# Side-chain swaps in a nanobody designed against LAMTOR3

The target, Ragulator complex protein LAMTOR3 from Decapoda, poses a mixed chemical problem. Its site combines a strand that offers backbone hydrogen bonds with nonpolar side chains set among charged ones, so a binder has to cover a greasy surface without leaving buried polar groups unpaired. All structures and binding effects described here come from computation rather than measurement.

Target sequence: MAEEMRRNLMELMKSTDDVLGIIVTDRDGVPILKVAEEEAPELGLRPTFISTFNIATDQAGKLGMGRNSRMVCVYGRYQVVHFNHLPMVVTVIASSVANTGQLLALDSQMAPLLASLTNVVDV

Starting nanobody sequence: QLQLVESGGGLVQAGGSMRLSCAASGFGDIGVTGWHRQAPGKQRELVAKITSSGTTYDDSVKGRFTISRDNTKNTVYLQMNSLKVEDTAVYYCAARVWDDDVALVYWGQGTQVTVSS

Structure prediction before any mutation:
Amino acid sequence: MAEEMRRNLMELMKSTDDVLGIIVTDRDGVPILKVAEEEAPELGLRPTFISTFNIATDQAGKLGMGRNSRMVCVYGRYQVVHFNHLPMVVTVIASSVANTGQLLALDSQMAPLLASLTNVVDV
Amino acid sequence: QLQLVESGGGLVQAGGSMRLSCAASGFGDIGVTGWHRQAPGKQRELVAKITSSGTTYDDSVKGRFTISRDNTKNTVYLQMNSLKVEDTAVYYCAARVWDDDVALVYWGQGTQVTVSS
């Protein structure tokens, strides 16, 4: 079941241009599911990388615009999109030249998988 | 063989204390460990959970139960103090383990805790 979900996520990654990796974690940064190209940086596996997003999204929620649902971070070599799908966090790592709109569109494509995954990995 | 083995259960008088152990064998990196319990005629419920970032407790056990982890022994403990008859249940250990880009969940077979008045 979880292996089938990983395969489905792998197909989504490979069908989306310039995506290097997709990592699903819980809110604490504990990994649940990972797919990545060989070239992907290992940064997405680090708990501090994910927990920094949790801090950032909490602060963004204090601006009076409601709960933050996603963040796009553009770096020199990479774009990183964080989706806040509580109780899970999804981190997409892509090349800096990736189409940001295509990266944001991954949210709806992943939603059924994340719902199923929650039921399988609950502890 | 990958196994979670609970131990430490038994009979105890109300007001007493007991420590449960969940020993993991054959596992590498365990990310989340939880203790659950199932009382007669009730559904299984989370009691306590431990991750690298902290602990979580059910409200009915806060202040009385403590979850802790010994990484050198790959063992998680549930210290139960001020036990009540209502704590009588089978206690199960569960772990979410990272294995080759996927998380897998394992359950122990359970240990009986009986609290007598």
């Amino acid at each position: 079941m979880a292996e089938e979900m990983r395969r489905n996520l792998m197909e989504l990654m490979k069908s989306t241009d310039d995506v290097l990796g997709i990592i699903v974690t819980d809110r604490d940064g504990v990994p649940i599911l990972k797919v990545a190209e060989e070239e992907a940086p290992e940064l997405g596996l680090r708990p501090t990388f994910i927990s920094t997003f949790n801090i950032a999204t909490d602060q963004a929620g204090k601006l009076g615009m409601g709960r933050n649902s996603r963040m796009v971070c553009v770096y020199g070599r990479y774009q990183v999109v964080h989706f806040n799908h509580l109780p899970m966090v999804v981190t997409v790592i892509a090349s800096s030249v990736a189409n940001t709109g295509q990266l944001l569109a991954l949210d709806s494509q992943m939603a059924p998988l994340l719902a199923s995954l929650t039921n399988v990995v609950d502890v | 063989q990958l196994q979670l083995v609970e131990s430490g259960g038994g009979l105890v008088q109300a007001g007493g204390s007991m420590r449960l152990s969940c020993a993991a064998s054959g596992f590498g990196d365990i990310g989340v460990t939880g203790w659950h319990r199932q009382a007669p005629g009730k559904q299984r419920e989370l009691v306590a959970k431990i991750t690298s970032s902290g602990t979580t407790y059910d409200d009915s056990v806060k202040g009385r139960f403590t979850i802790s982890r010994d990484n050198t022994k790959n063992t998680v403990y549930l210290q139960m103090n001020s036990l009540k008859v209502e704590d009588t249940a089978v206690y199960y250990c569960a772990a979410r383990v990272w294995d080759d880009d996927v998380a897998l969940v394992y359950w122990g077979q359970g240990t009986q805790v009986t609290v007598s008045s």

Numbering is sequential along each chain and follows no antibody scheme. All swaps are in the binder, and each mutant is compared with the parent sequence, meaning the best design up to that point.

## CDR3 along the target strand and C-terminal valines

The first mutant swaps W to V at position 98, D to W at position 101 and A to Y at position 103. In the parent, W98 lies against target P31, I32, L33 and K34, D101 forms a salt bridge with target K34, and the backbones of D101 and A103 hydrogen-bond to that same strand. Following these swaps, the binder is predicted to bind much less tightly. It has no reliable pose, and the fit along the strand is probably disrupted, though no single swap can be blamed.

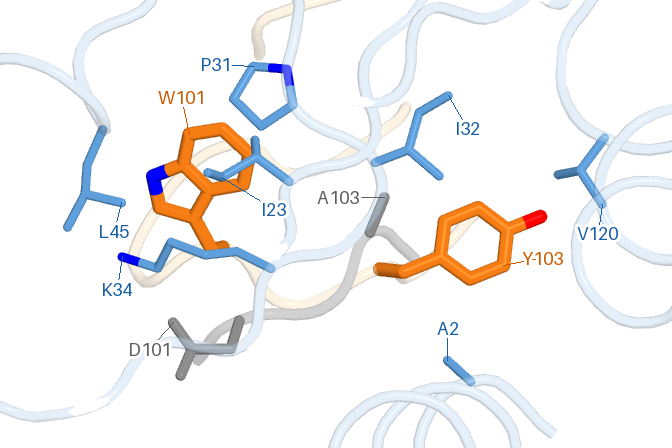
D to W at position 101 and A to Y at position 103 near target I32 and K34, with old side chains gray, new ones orange and target residues blue. Throughout, dashed lines are the polar contacts of just the one model drawn; the text counts only contacts that most of the models share.

The next mutant swaps G to T at position 31 in CDR1, which grazes target V30, and V to P at position 105 in CDR3, which rests on target V121 and V123. In the model, the binder now binds far more readily, and this mutant becomes the parent sequence. P105 sits against target V120, binder W107 gains contact with target V123, and T31 still only grazes target V30. Proline restricts the backbone and may settle CDR3 against these valines, but its effect cannot be separated from the threonine's.

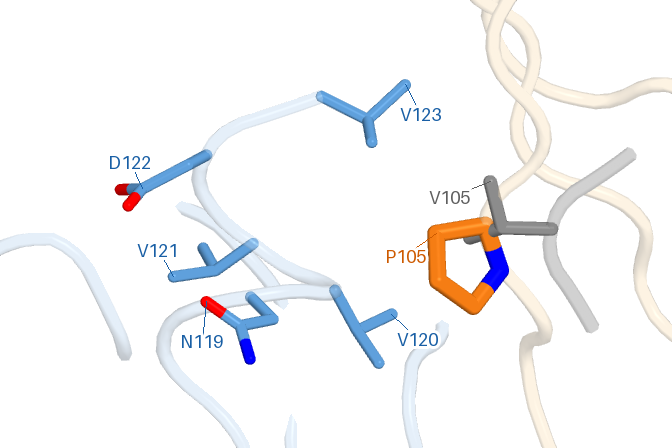
V to P at position 105 beside target V120, V121 and V123.

Three CDR3 swaps come together: A to N at position 95, W to F at position 98 and A to V at position 103. A95 lies at the edge of target V123, W98 spans target P31 to K34, and A103 meets target I32. The prediction flags a large affinity loss. No dependable pose emerges, so conserving aromatic and aliphatic character may be insufficient, although the polar asparagine could also contribute.

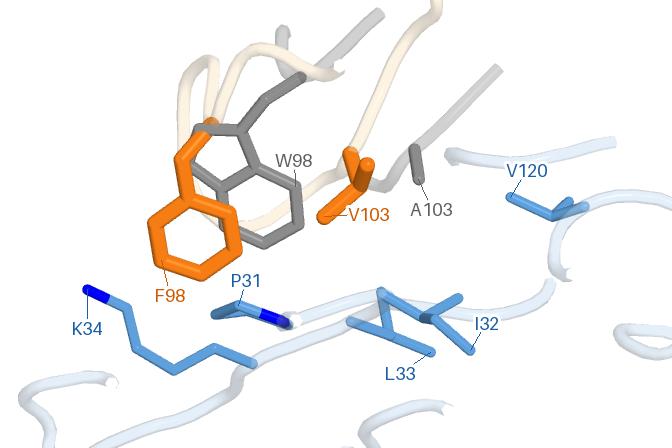
W to F at position 98 and A to V at position 103 along target P31 to K34.

Another mutant swaps R to Y at position 96 and A to F at position 103, the contact with target I32. R96 forms a salt bridge with target D26 and hydrogen-bonds to the backbone of target V120 and V121. For this variant, predicted affinity falls sharply. Its placement is uncertain, but tyrosine lacks the charge to pair with aspartate, a plausible part of the cost.

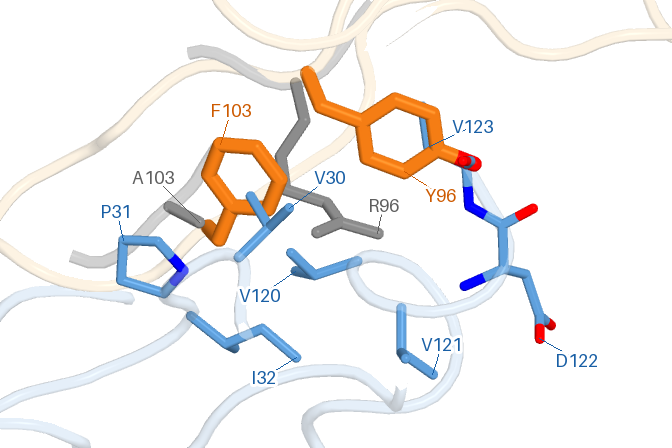
R to Y at position 96 and A to F at position 103, overlaid on the parent's pose near target I32, V120 and V121.

## CDR1 and CDR2 at the rim, with the CDR3 center

T to L at position 31 is paired with W to A at position 98, altering a faint contact with target V30 and a broad one with target P31 to K34. With these swaps, the binder is expected to hold the target much more weakly. The model cannot place it with confidence. Alanine would leave most of the tryptophan's footprint uncovered, which seems the likelier cause.

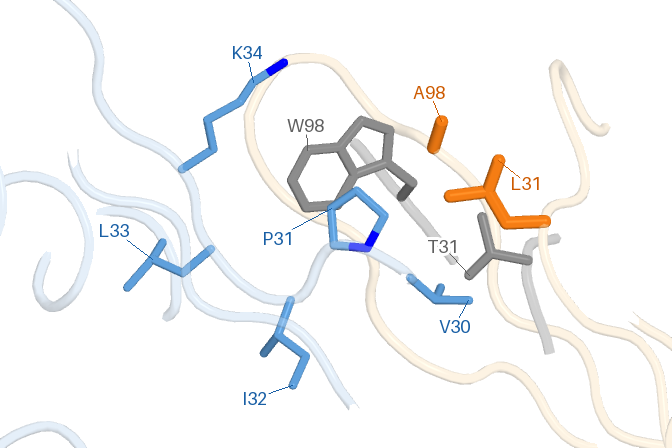
W to A at position 98 and T to L at position 31 beside target V30 to K34.

The following mutant swaps S to M at position 53, A to V at position 95 and R to Y at position 96. S53 and A95 only brush target D28 and V123, respectively, whereas R96 pairs with target D26. The modelled binder now engages far less readily. No pose is trustworthy, and loss of the arginine's polar bonds is again a reasonable suspect.

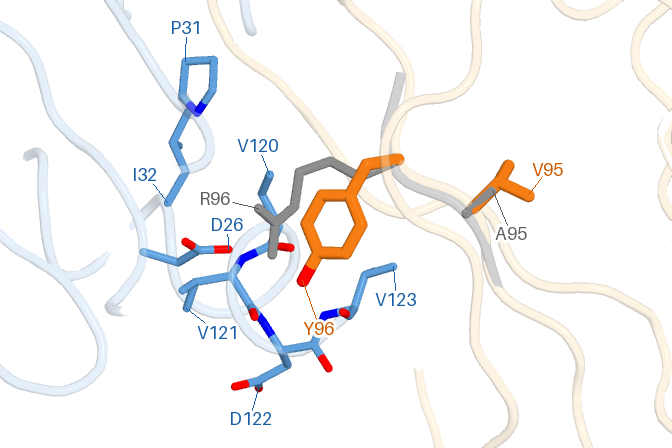
R to Y at position 96 and A to V at position 95, overlaid on the parent's pose near target D26 and V123.

T to V at position 31, D to N at position 100 and L to M at position 104 change residues that skim target V30, R6 and A2, respectively. The calculation points to a large drop in affinity. V31 now meets target P31 and binder K49 pairs with target D26, but W98 loses target I32 and L33, and R96 trades its bond to target V121 for one to target P31. Modest changes at the rim appear able to shift the central contacts.

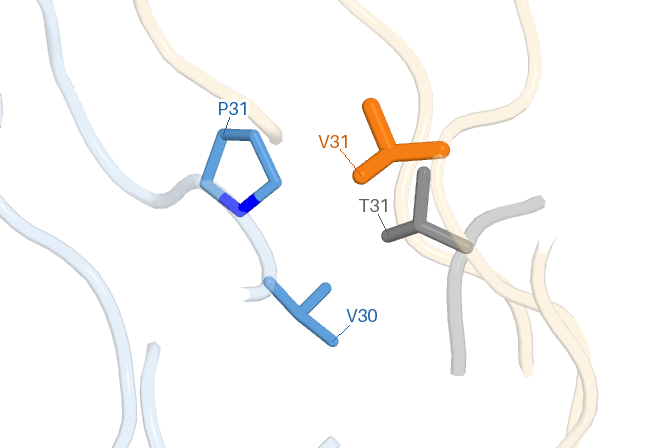
T to V at position 31 beside target V30 and P31.

Next, S to R at position 53, near target D28, accompanies V to W at position 102, where valine nestles against target A2, R6 and L33. Relative to the parent sequence, computed affinity falls steeply. No reliable complex shows whether the arginine reaches target D28, and tryptophan may be too large for the space between helix and strand.

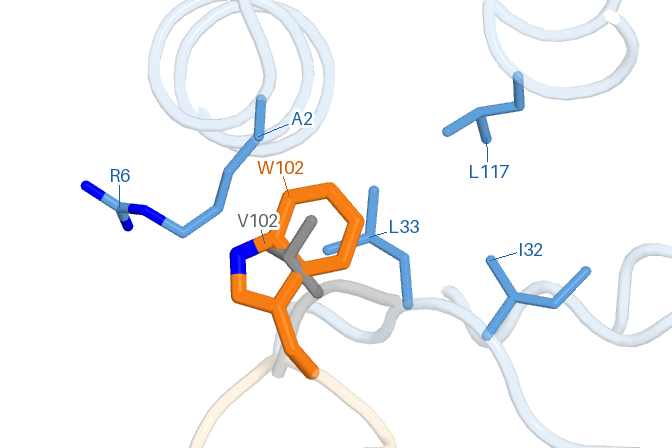
V to W at position 102 among target A2, R6 and L33.

## The target loop and the strand's backbone partners

This mutant swaps T to M at position 33, T to I at position 51 and D to Q at position 101. T33 has no steady contact, T51 touches target V30, and D101 holds target K34 through a salt bridge and a backbone hydrogen bond. Following these swaps, the binder is predicted to bind more tightly, and all three enter the parent sequence.

I51 covers target D28 as well as V30, while M33 makes no steady contact. Q101 keeps the backbone bond and leans on target R6, binder D100 takes over the salt bridge to target K34, and P105 adds target V123. Wider packing with the charge pair preserved may explain the gain, though no swap is tested alone.

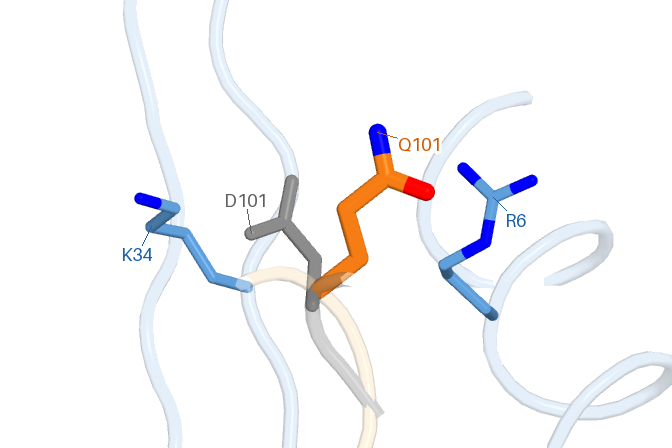
D to Q at position 101 near target R6 and K34.

I to V at position 51, V to Y at position 102 and A to L at position 103 follow. The old residues contact the target at D28 and V30, at A2 and L33, and at I32, respectively. The binder now associates far less readily in the model. Its pose is unresolved, but two enlarged neighbors could keep the CDR3 backbone from reaching the strand.

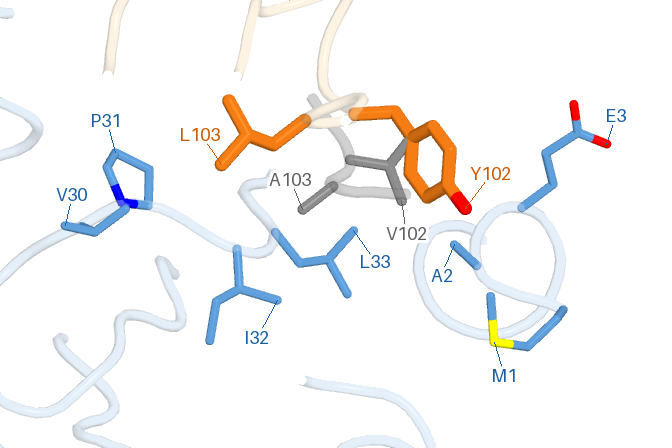
V to Y at position 102 and A to L at position 103 near target A2, I32 and L33.

A further mutant swaps A to L at position 95, A to F at position 103 and L to I at position 104. A103 both touches and hydrogen-bonds to target I32, while A95 and L104 make glancing contact with target V123 and A2. The prediction flags an affinity loss. F103 keeps the backbone bond and also reaches target A2, V120 and V121, so a large ring can fit here. However, R96 and P105 lose their packing against target V120, and R96 its bond to target V121, suggesting that the added bulk displaces more useful contacts.

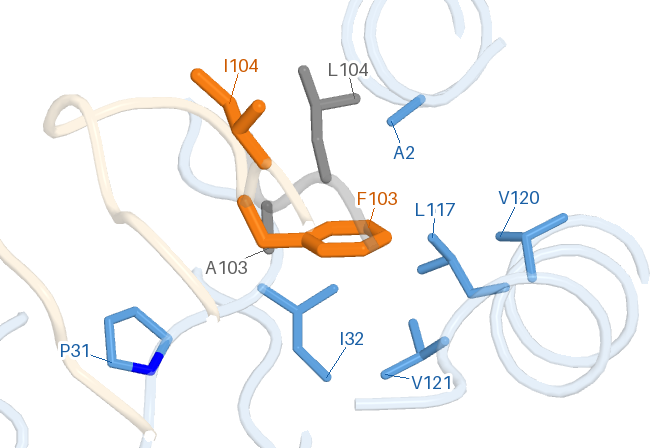
A to F at position 103 and L to I at position 104 near target A2, I32, V120 and V121.

## CDR3 between target D26 and K34

R to G at position 96 comes with V to T at position 102. In this parent, R96 bonds to target D26 and the backbone of target V120, V121 and V123, while V102 contacts target A2 and L33. For this variant, predicted affinity drops greatly. No convincing pose is found. Glycine removes the arginine side chain and threonine adds polarity to a nonpolar contact, and either could be costly.

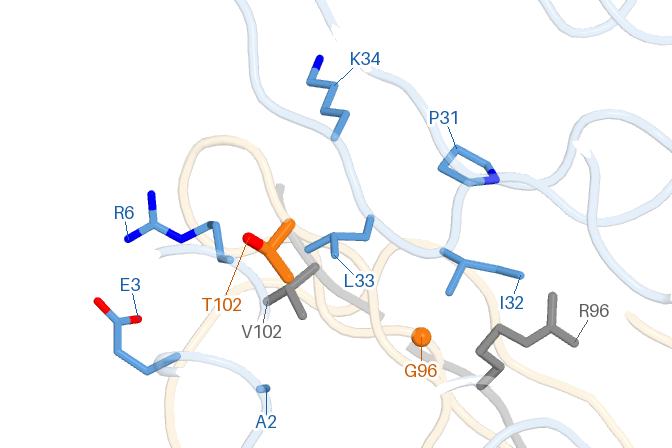
R to G at position 96 and V to T at position 102, with target A2, R6, I32 and L33.

The next pair is A to V at position 94, on the fringe of target V123, and R to K at position 96, the partner of target D26. After these swaps, binding is expected to be much weaker. The complex is poorly defined even though the positive charge remains. Lysine may be unable to reproduce the spread of hydrogen bonds from arginine's flat guanidinium group, although the valine could also interfere.

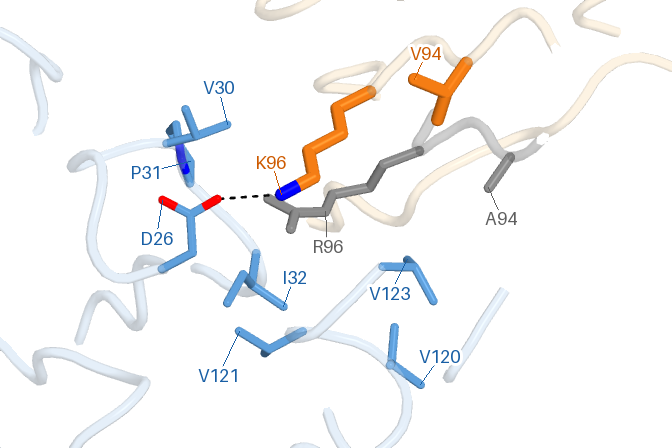
R to K at position 96 and A to V at position 94 near target D26, V120, V121 and V123.

Another mutant swaps W to M at position 98, Q to D at position 101 and L to V at position 104. W98 covers target P31 to K34, Q101 contacts target R6 and K34, and L104 skims target A2. The binder is now predicted to bind less readily. M98 retains only target P31. D101 regains the salt bridge to target K34, while D100 loses it and sits near the like-charged target E3. Reduced coverage of the strand and charge repulsion may both contribute.

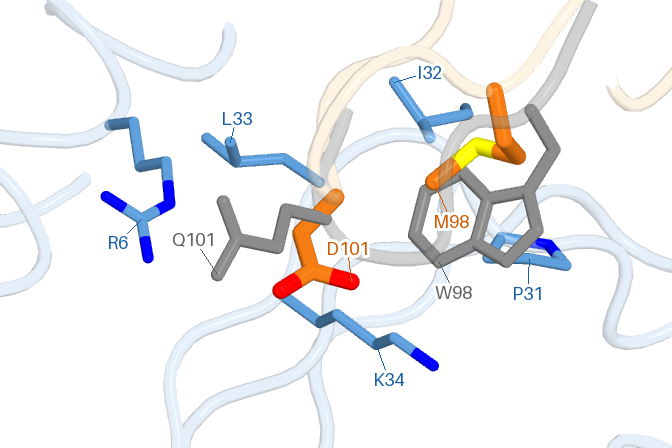
Q to D at position 101 and W to M at position 98 beside target R6 and P31 to K34.

R to Q at position 96 and V to A at position 102 alter the partner of target D26 and the contact with target A2 and L33. The calculation signals a large affinity loss. Q96 rests against target V123 without the arginine's polar bonds, and A102 scarcely reaches the strand. Binder K49 also loses a salt bridge to target D28, and P105 leaves target V120 and V123, which suggests a loosening across the interface.

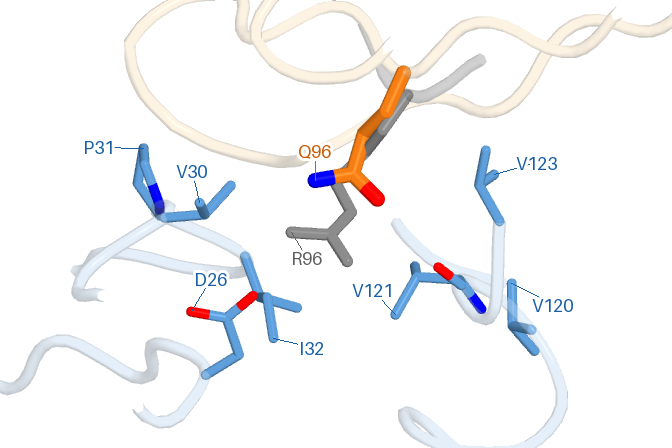
R to Q at position 96 near target D26, V120, V121 and V123.

R to Y at position 96 is combined with W to Y at position 98, replacing the residues that engage target D26 and target P31 to K34. Computed affinity for this variant falls far below the parent's. There is no reliable pose to inspect, but tyrosine presumably substitutes poorly for the arginine's charge, the tryptophan's larger ring, or both.

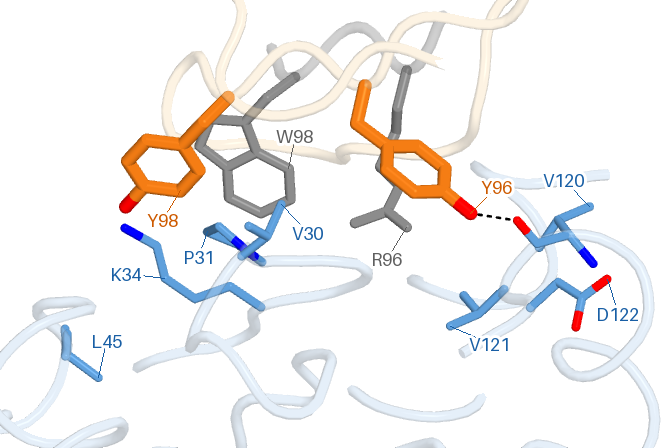
R to Y at position 96 and W to Y at position 98 near target P31, K34 and V120.

A to D at position 95 and W to S at position 98 change a marginal contact with target V123 and the broad contact with the strand. Following these swaps, the binder is predicted to bind far less tightly. Its position on the target is uncertain. Serine offers little nonpolar surface, and a charge beside target V123 may add to the penalty.

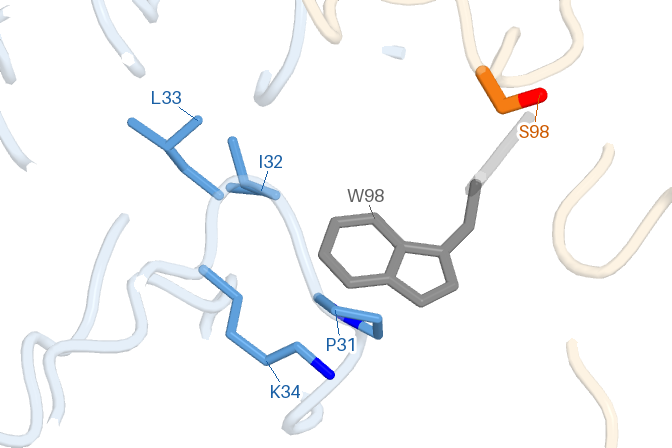
W to S at position 98, overlaid on the parent's pose beside target P31 to K34.

## The interface as a whole

The best design carries G to T at position 31, T to M at position 33, T to I at position 51, D to Q at position 101 and V to P at position 105. It is predicted to bind far better than the start, and its interface is modelled with confidence.

Final nanobody sequence: QLQLVESGGGLVQAGGSMRLSCAASGFGDITVMGWHRQAPGKQRELVAKIISSGTTYDDSVKGRFTISRDNTKNTVYLQMNSLKVEDTAVYYCAARVWDDQVALPYWGQGTQVTVSS

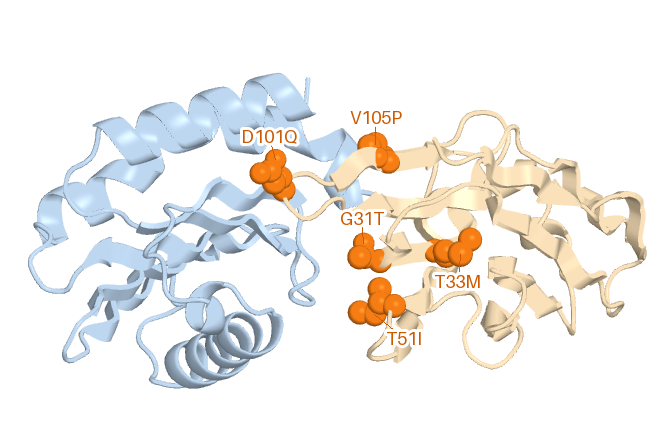
The final complex, with the target pale blue, the binder pale orange and side chains that differ from the start as orange spheres.

The predictions favor a binder whose CDR3 carries most of the interface. Arginine at position 96 links target D26 to the target's C-terminal backbone, and tryptophan at position 98 covers target P31 to K34. Valine at position 102 and alanine at position 103 supply compact nonpolar contacts, while the backbone at positions 101 and 103 pairs with the strand. Aspartate at position 100, beside a neutral glutamine at 101, complements target K34.

Around this center, the favored design places P105 and W107 against the target's C-terminal valines, T31 and I51 against target V30, and K49 opposite target D28. The predictions argue against replacing binder R96 or W98, even with similar residues, against enlarging positions 95 and 103, and against changing the size or polarity of position 102. Because every mutant combines swaps, these preferences are inferences from recurring patterns.